Scientist: The target is an acylphosphatase from Pandoraea: MTTTWQIVVHGLVQGVGYRAACVVEARRLGLVGWVRNRRDGTVEAIAQGEAAQLLALCEWMREGPRGAQVSSCDVDKAWVAESPLKGFEQRASI

The starting design is an 89-residue minibinder: MDSFSGLSAEDAFAAVAHLVRRILRRARRRGRRVSDVRRPLRYLRLMFDVLAENGVPPARMERMIRRGGLPREIRREARRLARRYARRR

Co-folded model of the target and the binder:
């Protein structure tokens, strides 16, 4: 059962290698989607795959890489992406 | 290698139940009270949304709750969540 979730983490999450580490973890879990920085200081991921693997990603994202200090992690269903997602990669910041 | 085809709903729920158990066990080890059930309940709600979208009836969700190894502390709230999907929208 495949679904797409939006995950937004707050805290000291930019400038600490978060996106690169997230890509590695998401790929390890077999998820597709992307991760990006936002101008409000958050990190946003759109991830698609099996719900169990998505939950595992959510739990990893609450901790993040060494150097990150996550204060909150918001998860919800995502809107349908414009195009089919392939692989998992970093996206341009906005 | 993947045996999820006919049983993926129960397997997916079991993975959620395992995660919920881990979260609550970790909170107890840190001396926190079990009032921190909001995150586990959010995960259950997201899972039940997926199950409902894939045609899993509420009665099957309730059986998963009974059989799926959820900690006792969260079962009442999990049943309340599952019953939401029995009501028409």
């Amino acid at each position: 059962m495949t679904t797409t979730w939006q995950i937004v983490v707050h805290g000291l999450v930019q400038g600490v290698g978060y996106r690169a580490a997230c890509v590695v973890e998401a790929r390890r879990l077999g998820l597709v989607g992307w991760v990006r920085n936002r101008r409000d200081g958050t990190v946003e991921a759109i991830a698609q795959g099996e719900a169990a693997q998505l939950l595992a990603l959510c739990e990893w994202m609450r901790e993040g890489p060494r150097g990150a200090q996550v204060s909150s992690c918001d998860v919800d269903k995502a809107w349908v992406a414009e195009s089919p997602l392939k692989g998992f990669e970093q996206r341009a910041s906005i | 290698m993947d045996s999820f085809s006919g049983l993926s709903a129960e397997d997916a729920f079991a993975a959620v139940a395992h995660l919920v158990r881990r979260i609550l066990r970790r909170a107890r080890r840190r001396g926190r009270r079990v009032s921190d059930v909001r995150r586990p309940l959010r995960y259950l709600r997201l899972m039940f949304d997926v199950l409902a979208e894939n045609g899993v009836p509420p009665a099957r969700m309730e059986r998963m709750i009974r059989r799926g190894g959820l900690p006792r502390e969260i079962r009442r709230e999990a049943r309340r969540l599952a019953r939401r999907y029995a009501r028409r929208r």

How does it sit?

Colleague: The structures and every effect on binding are computed, judgments of a modelled interface rather than measurements. Two binder helices lie against the target. On the first, Val16, Leu19 and Ile23 cover the target's helical Leu55 and Glu59, while Arg26 pairs with its Glu63. On the second, Arg39 and Tyr43 meet the target's Glu59, and the stretch from Leu46 to Asn54 reaches its Ala51, strand residues and N-terminal Met1.

Scientist: The binder's Ser5 is in a loop, with no steady target contact. How does S5A affect the favourability of binding?

Colleague: Predicted favourability drops sharply, and the variant has no reliable docked position. The contacts don't explain this. The serine hydroxyl might support the binder's own structure.

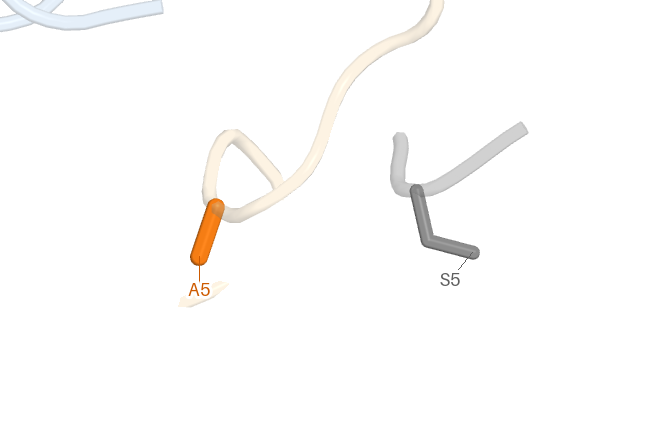
S5A laid onto the earlier design's pose, with old side chain gray and new orange; target residues, blue in close-ups, are too distant to draw here. In every panel, a dashed line is a polar contact in that particular model; a bond that most other predictions lack is treated as absent in the text.

Scientist: Val16, on the first helix, rests against the target's Leu55. Does the binder bind better with V16I?

Colleague: No, it is predicted to bind worse. Isoleucine still touches Leu55, so its extra carbon may crowd the site. The binder's Arg32 also comes near the target's Arg62, a potentially repulsive pairing.

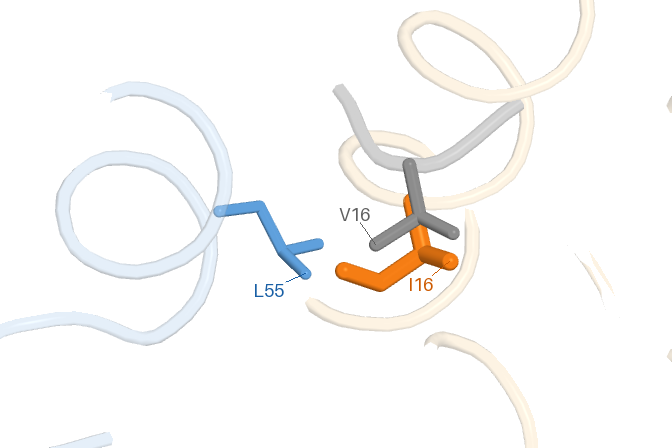
V16I beside the target's Leu55.

Scientist: Asp49, on the second helix, has no lasting target contact. How would D49S change engagement?

Colleague: Modelled engagement is about the same. Serine hydrogen-bonds to the target's Lys77, but such a bond may gain little over bonding to water.

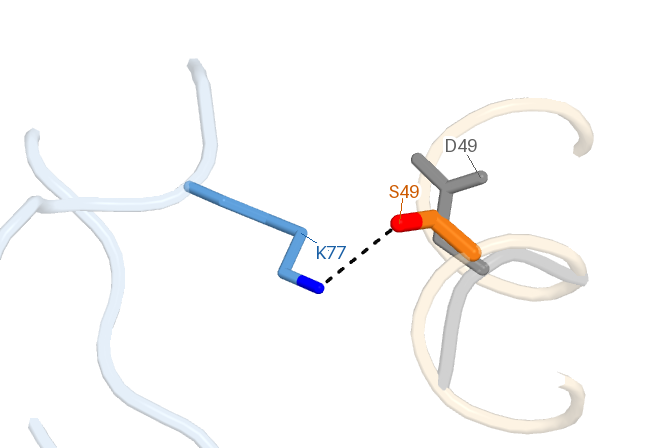
D49S with the target's Lys77.

Scientist: Met47, on that helix, lies against the target's Ala51. Does M47F strengthen binding?

Colleague: Yes, predicted binding is much stronger, and this variant becomes the running best. Phenylalanine also contacts Ala51, and its broad, rigid ring probably covers that small residue better than flexible methionine. Packing on the target's Glu59 also shifts from the binder's Leu19 to Arg39.

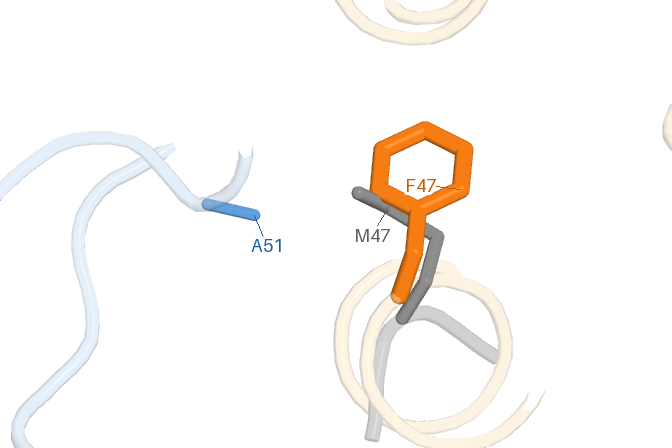
M47F next to the target's Ala51.

Scientist: With Phe47 carried forward, the binder's Glu53 leans on the target's Lys77 and forms a salt bridge with it. What does E53D do to favourability?

Colleague: It is essentially unaffected in the prediction. The shorter aspartate keeps that bridge, although the one between the binder's Arg26 and the target's Glu63 disappears.

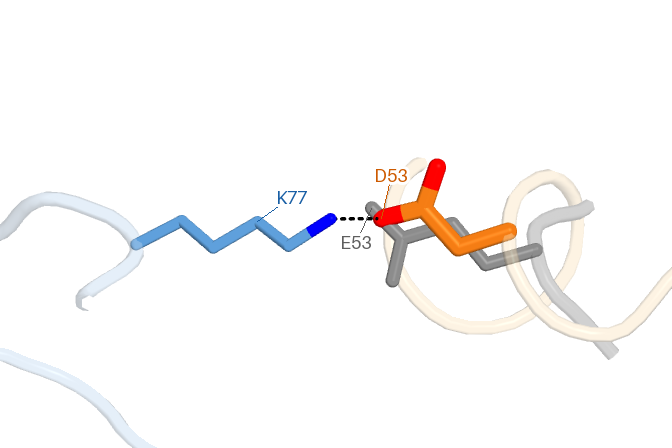
E53D with the target's Lys77.

Scientist: And is binding better with E53G, which removes that side chain altogether?

Colleague: No, it is expected to be about the same. Glycine has no steady target contact, which suggests the bridge to Lys77 contributes little.

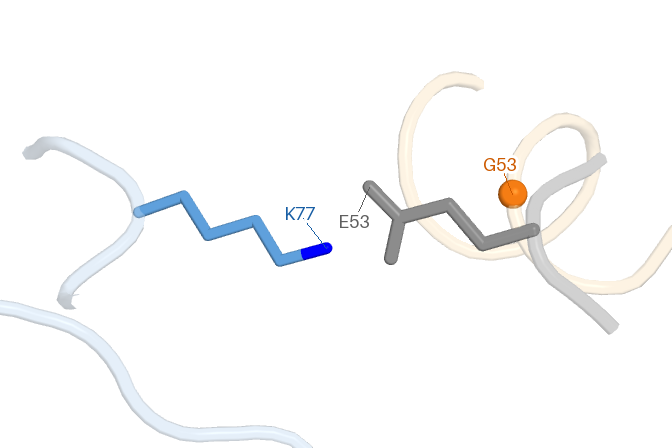
E53G near the target's Lys77.

Scientist: Asn54, late in the second helix, touches the target's Met1. How would N54E change engagement?

Colleague: It weakens computed engagement. Glutamate still touches Met1, and small packing changes elsewhere offer no clear explanation. A charge may suit the greasy methionine less well than a neutral amide does.

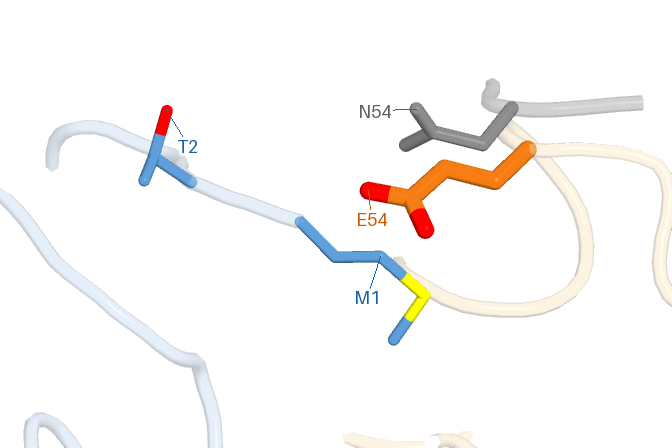
N54E beside the target's Met1 and Thr2.

Scientist: The binder's Arg26 forms that salt bridge with the target's Glu63. Does reversing its charge with R26E strengthen binding?

Colleague: No, predicted binding stays about level. The bridge is gone and glutamate finds no regular partner, so this pairing also looks dispensable.

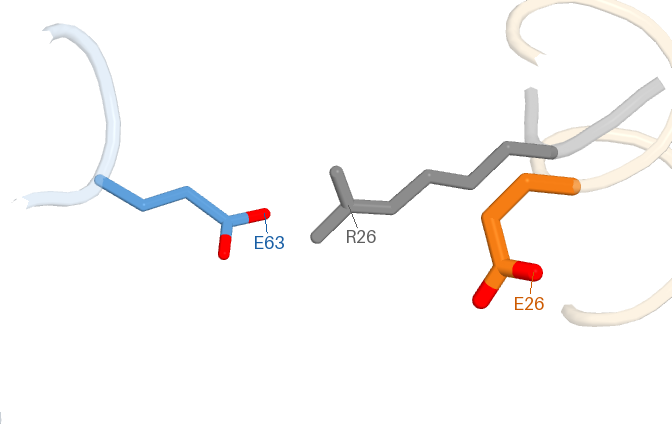
R26E with the target's Glu63.

Scientist: Tyr43, on the second helix, packs against the target's Leu55 and Glu59 and hydrogen-bonds to the latter. How is favourability affected by Y43F?

Colleague: It falls steeply in the prediction, and the binder's placement becomes uncertain. Phenylalanine lacks only the hydroxyl, so the hydrogen bond to Glu59 is probably an important anchor.

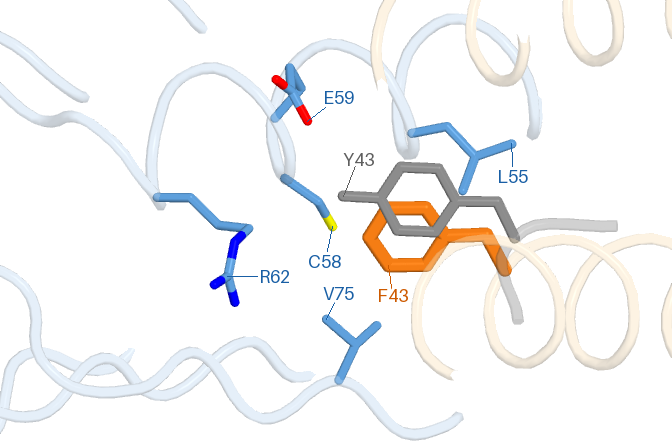
Y43F among the target's Leu55, Cys58, Glu59, Arg62 and Val75.

Scientist: The binder's Leu46 sits against Trp5 and Val75 on the target's strands. Does it bind better with L46F?

Colleague: No, the predicted result is far worse. Phenylalanine reaches the same partners, so the contacts alone don't account for it. The ring may be too bulky for a space that fits leucine.

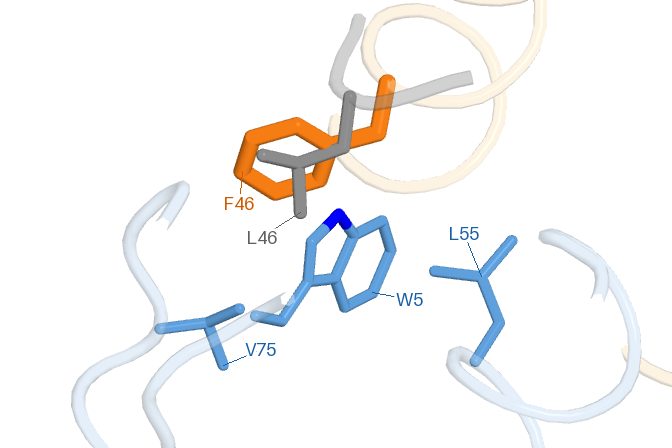
L46F with the target's Trp5, Leu55 and Val75.

Scientist: Leu19, on the first helix, touches the target's Leu55. What would L19K do to engagement?

Colleague: It greatly weakens modelled engagement, leaving no trustworthy binding pose. Although the target's acidic Glu59 is nearby, burying a charge against Leu55 probably costs more than any pairing could repay.

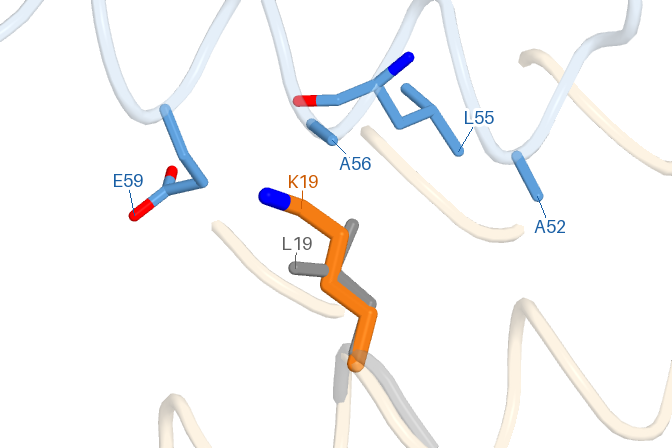
L19K laid onto the earlier design's pose, with the target's Ala52, Leu55, Ala56 and Glu59.

Scientist: Ala12, earlier in that helix, only grazes the target's Met1 and Ala52. Does A12I strengthen binding?

Colleague: No, binding is predicted to be much weaker. Isoleucine brushes those residues and the target's Glu50 without settling against any. Its branched, nonpolar shape may fit poorly beside that partly polar surface.

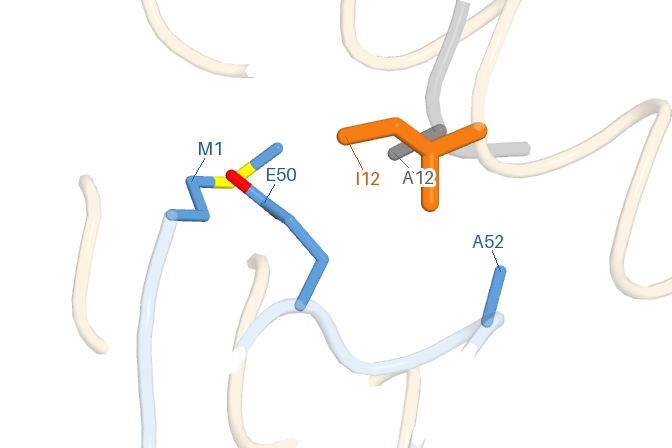
A12I near the target's Met1, Glu50 and Ala52.

Scientist: Back to the binder's Tyr43, with its packing on the target's Leu55 and Glu59 and its hydrogen bond. How does Y43H affect favourability?

Colleague: Computed favourability goes down, though less than with phenylalanine. Histidine keeps the Leu55 contact and a hydrogen bond to Glu59, but no longer packs against Glu59. The binder's Arg26 also loses its bridge. Together, the two mutations suggest this position needs both a donor and tyrosine's longer reach.

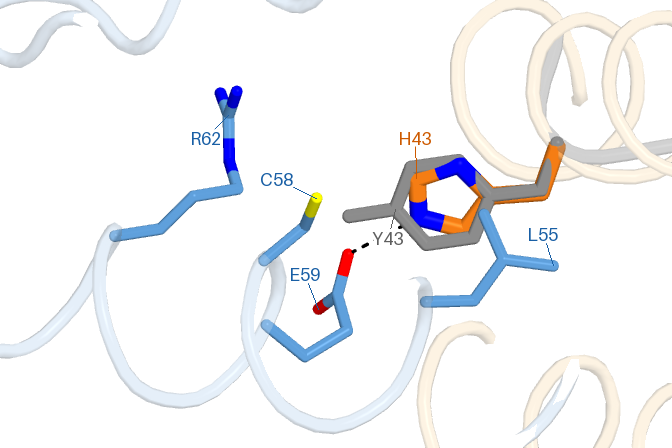
Y43H among the target's Leu55, Cys58, Glu59 and Arg62.

Scientist: The binder's Phe47 covers the target's Ala51. Is binding better with F47L?

Colleague: No, it is expected to be far worse. Leucine hardly reaches Ala51. Since methionine also falls well short of phenylalanine, being hydrophobic seems insufficient here without the ring's size and shape.

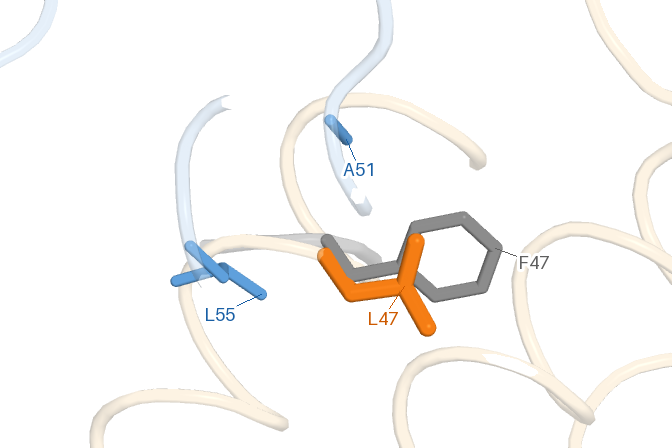
F47L with the target's Ala51 and Leu55.

Scientist: In the running best, Val16 contacts the target's Ala52 and Leu55. How would V16M change engagement?

Colleague: It weakens predicted engagement. Methionine adds the target's Ala51 to those partners, and several other binder residues gain contacts, but more touching need not mean a better fit. Both larger replacements do worse, so compact valine probably matches the available room.

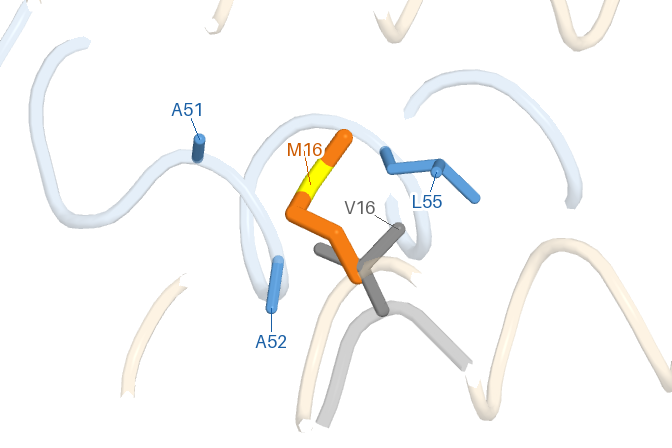
V16M against the target's Ala51, Ala52 and Leu55.

Scientist: The binder's Ala12 is still just skimming the target's Met1 and Ala52. Does A12Q strengthen binding?

Colleague: Yes, modelled binding is stronger, and this variant is now the running best. Glutamine packs against the target's Glu50 and Ala52 and hydrogen-bonds to the Ala52 backbone. Its slender chain and polar tip probably exploit a partner that neither alanine nor isoleucine can use. The binder's Val50 also picks up the target's Ala51.

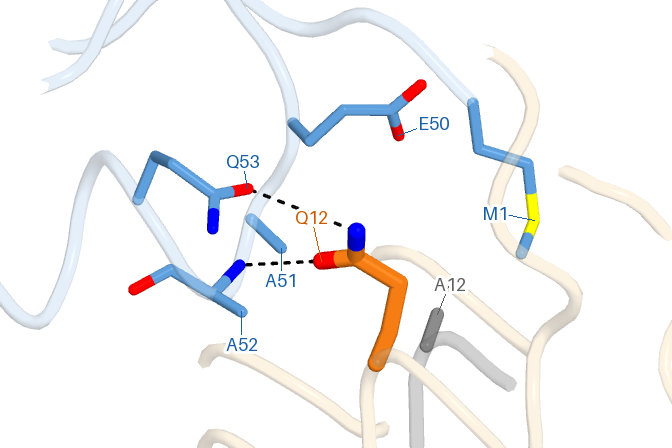
A12Q with the target's Met1, Glu50, Ala51, Ala52 and Gln53.

Scientist: With Gln12 and Phe47 in place, Ile23 on the first helix rests on the target's Glu59. How is favourability affected by I23V?

Colleague: There is little predicted change. Valine keeps the contact, so isoleucine's extra carbon seems unnecessary. The running best retains Ile23.

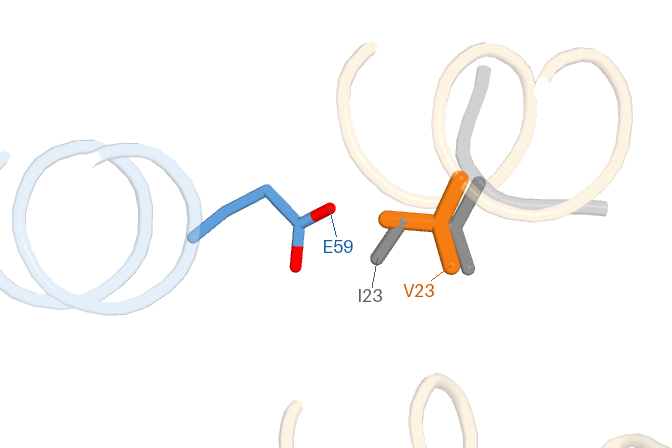
I23V beside the target's Glu59.

Scientist: The binder's Glu53 still forms its bridge with the target's Lys77. Does it bind better with E53P?

Colleague: No, it is predicted to bind worse. Proline loses the bridge, but glycine did so without penalty. The likelier cause is that proline, with its constrained backbone and missing amide hydrogen, disturbs the second helix.

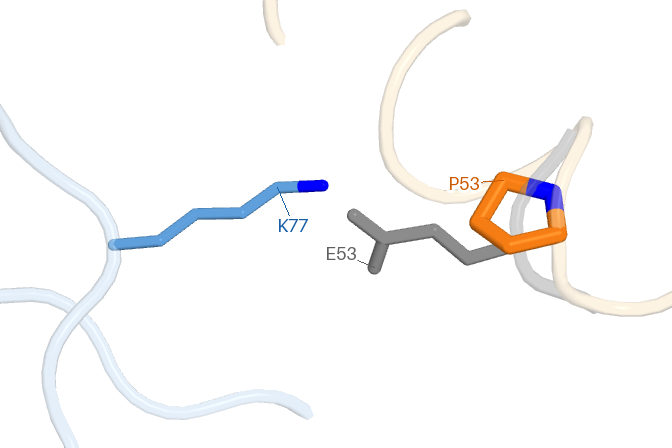
E53P near the target's Lys77.

Scientist: Which design comes out best overall?

Colleague: The one carrying A12Q/M47F. It has a confidently modelled interface and is predicted to bind far better than the start. Its sequence is: MDSFSGLSAEDQFAAVAHLVRRILRRARRRGRRVSDVRRPLRYLRLFFDVLAENGVPPARMERMIRRGGLPREIRREARRLARRYARRR

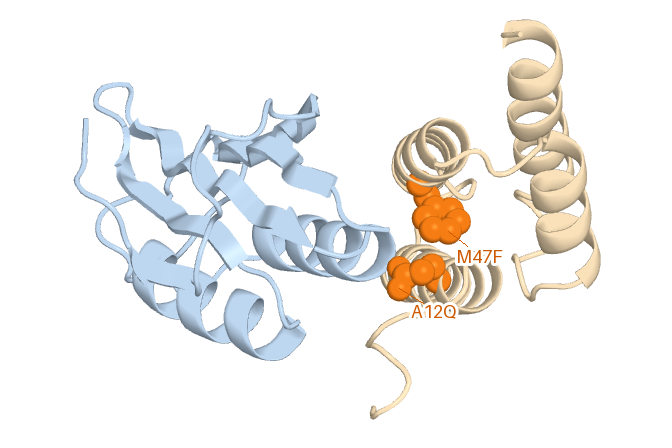
The final complex, with target pale blue, binder pale orange and the side chains that differ from the start as orange spheres.

Scientist: So what does this target want from a binder?

Colleague: The predictions favor closely fitted nonpolar side chains over its Ala51, Ala52, Leu55, Trp5 and Val75. On the binder, that means compact valine at 16, leucine at 19 and 46, and an aromatic ring at 47. They also favor two well-placed polar groups: Tyr43 bonding to the target's Glu59, and Gln12 bonding to its Ala52 backbone.

The binder's salt bridges from positions 26 and 53 appear optional, and positions 23 and 49 tolerate valine and serine respectively. The predictions argue against extra bulk at 16 or 46, leucine at 47, isoleucine at 12, lysine at 19, glutamate at 54 and proline at 53. They also favor keeping Ser5, even though it makes no steady contact with the target.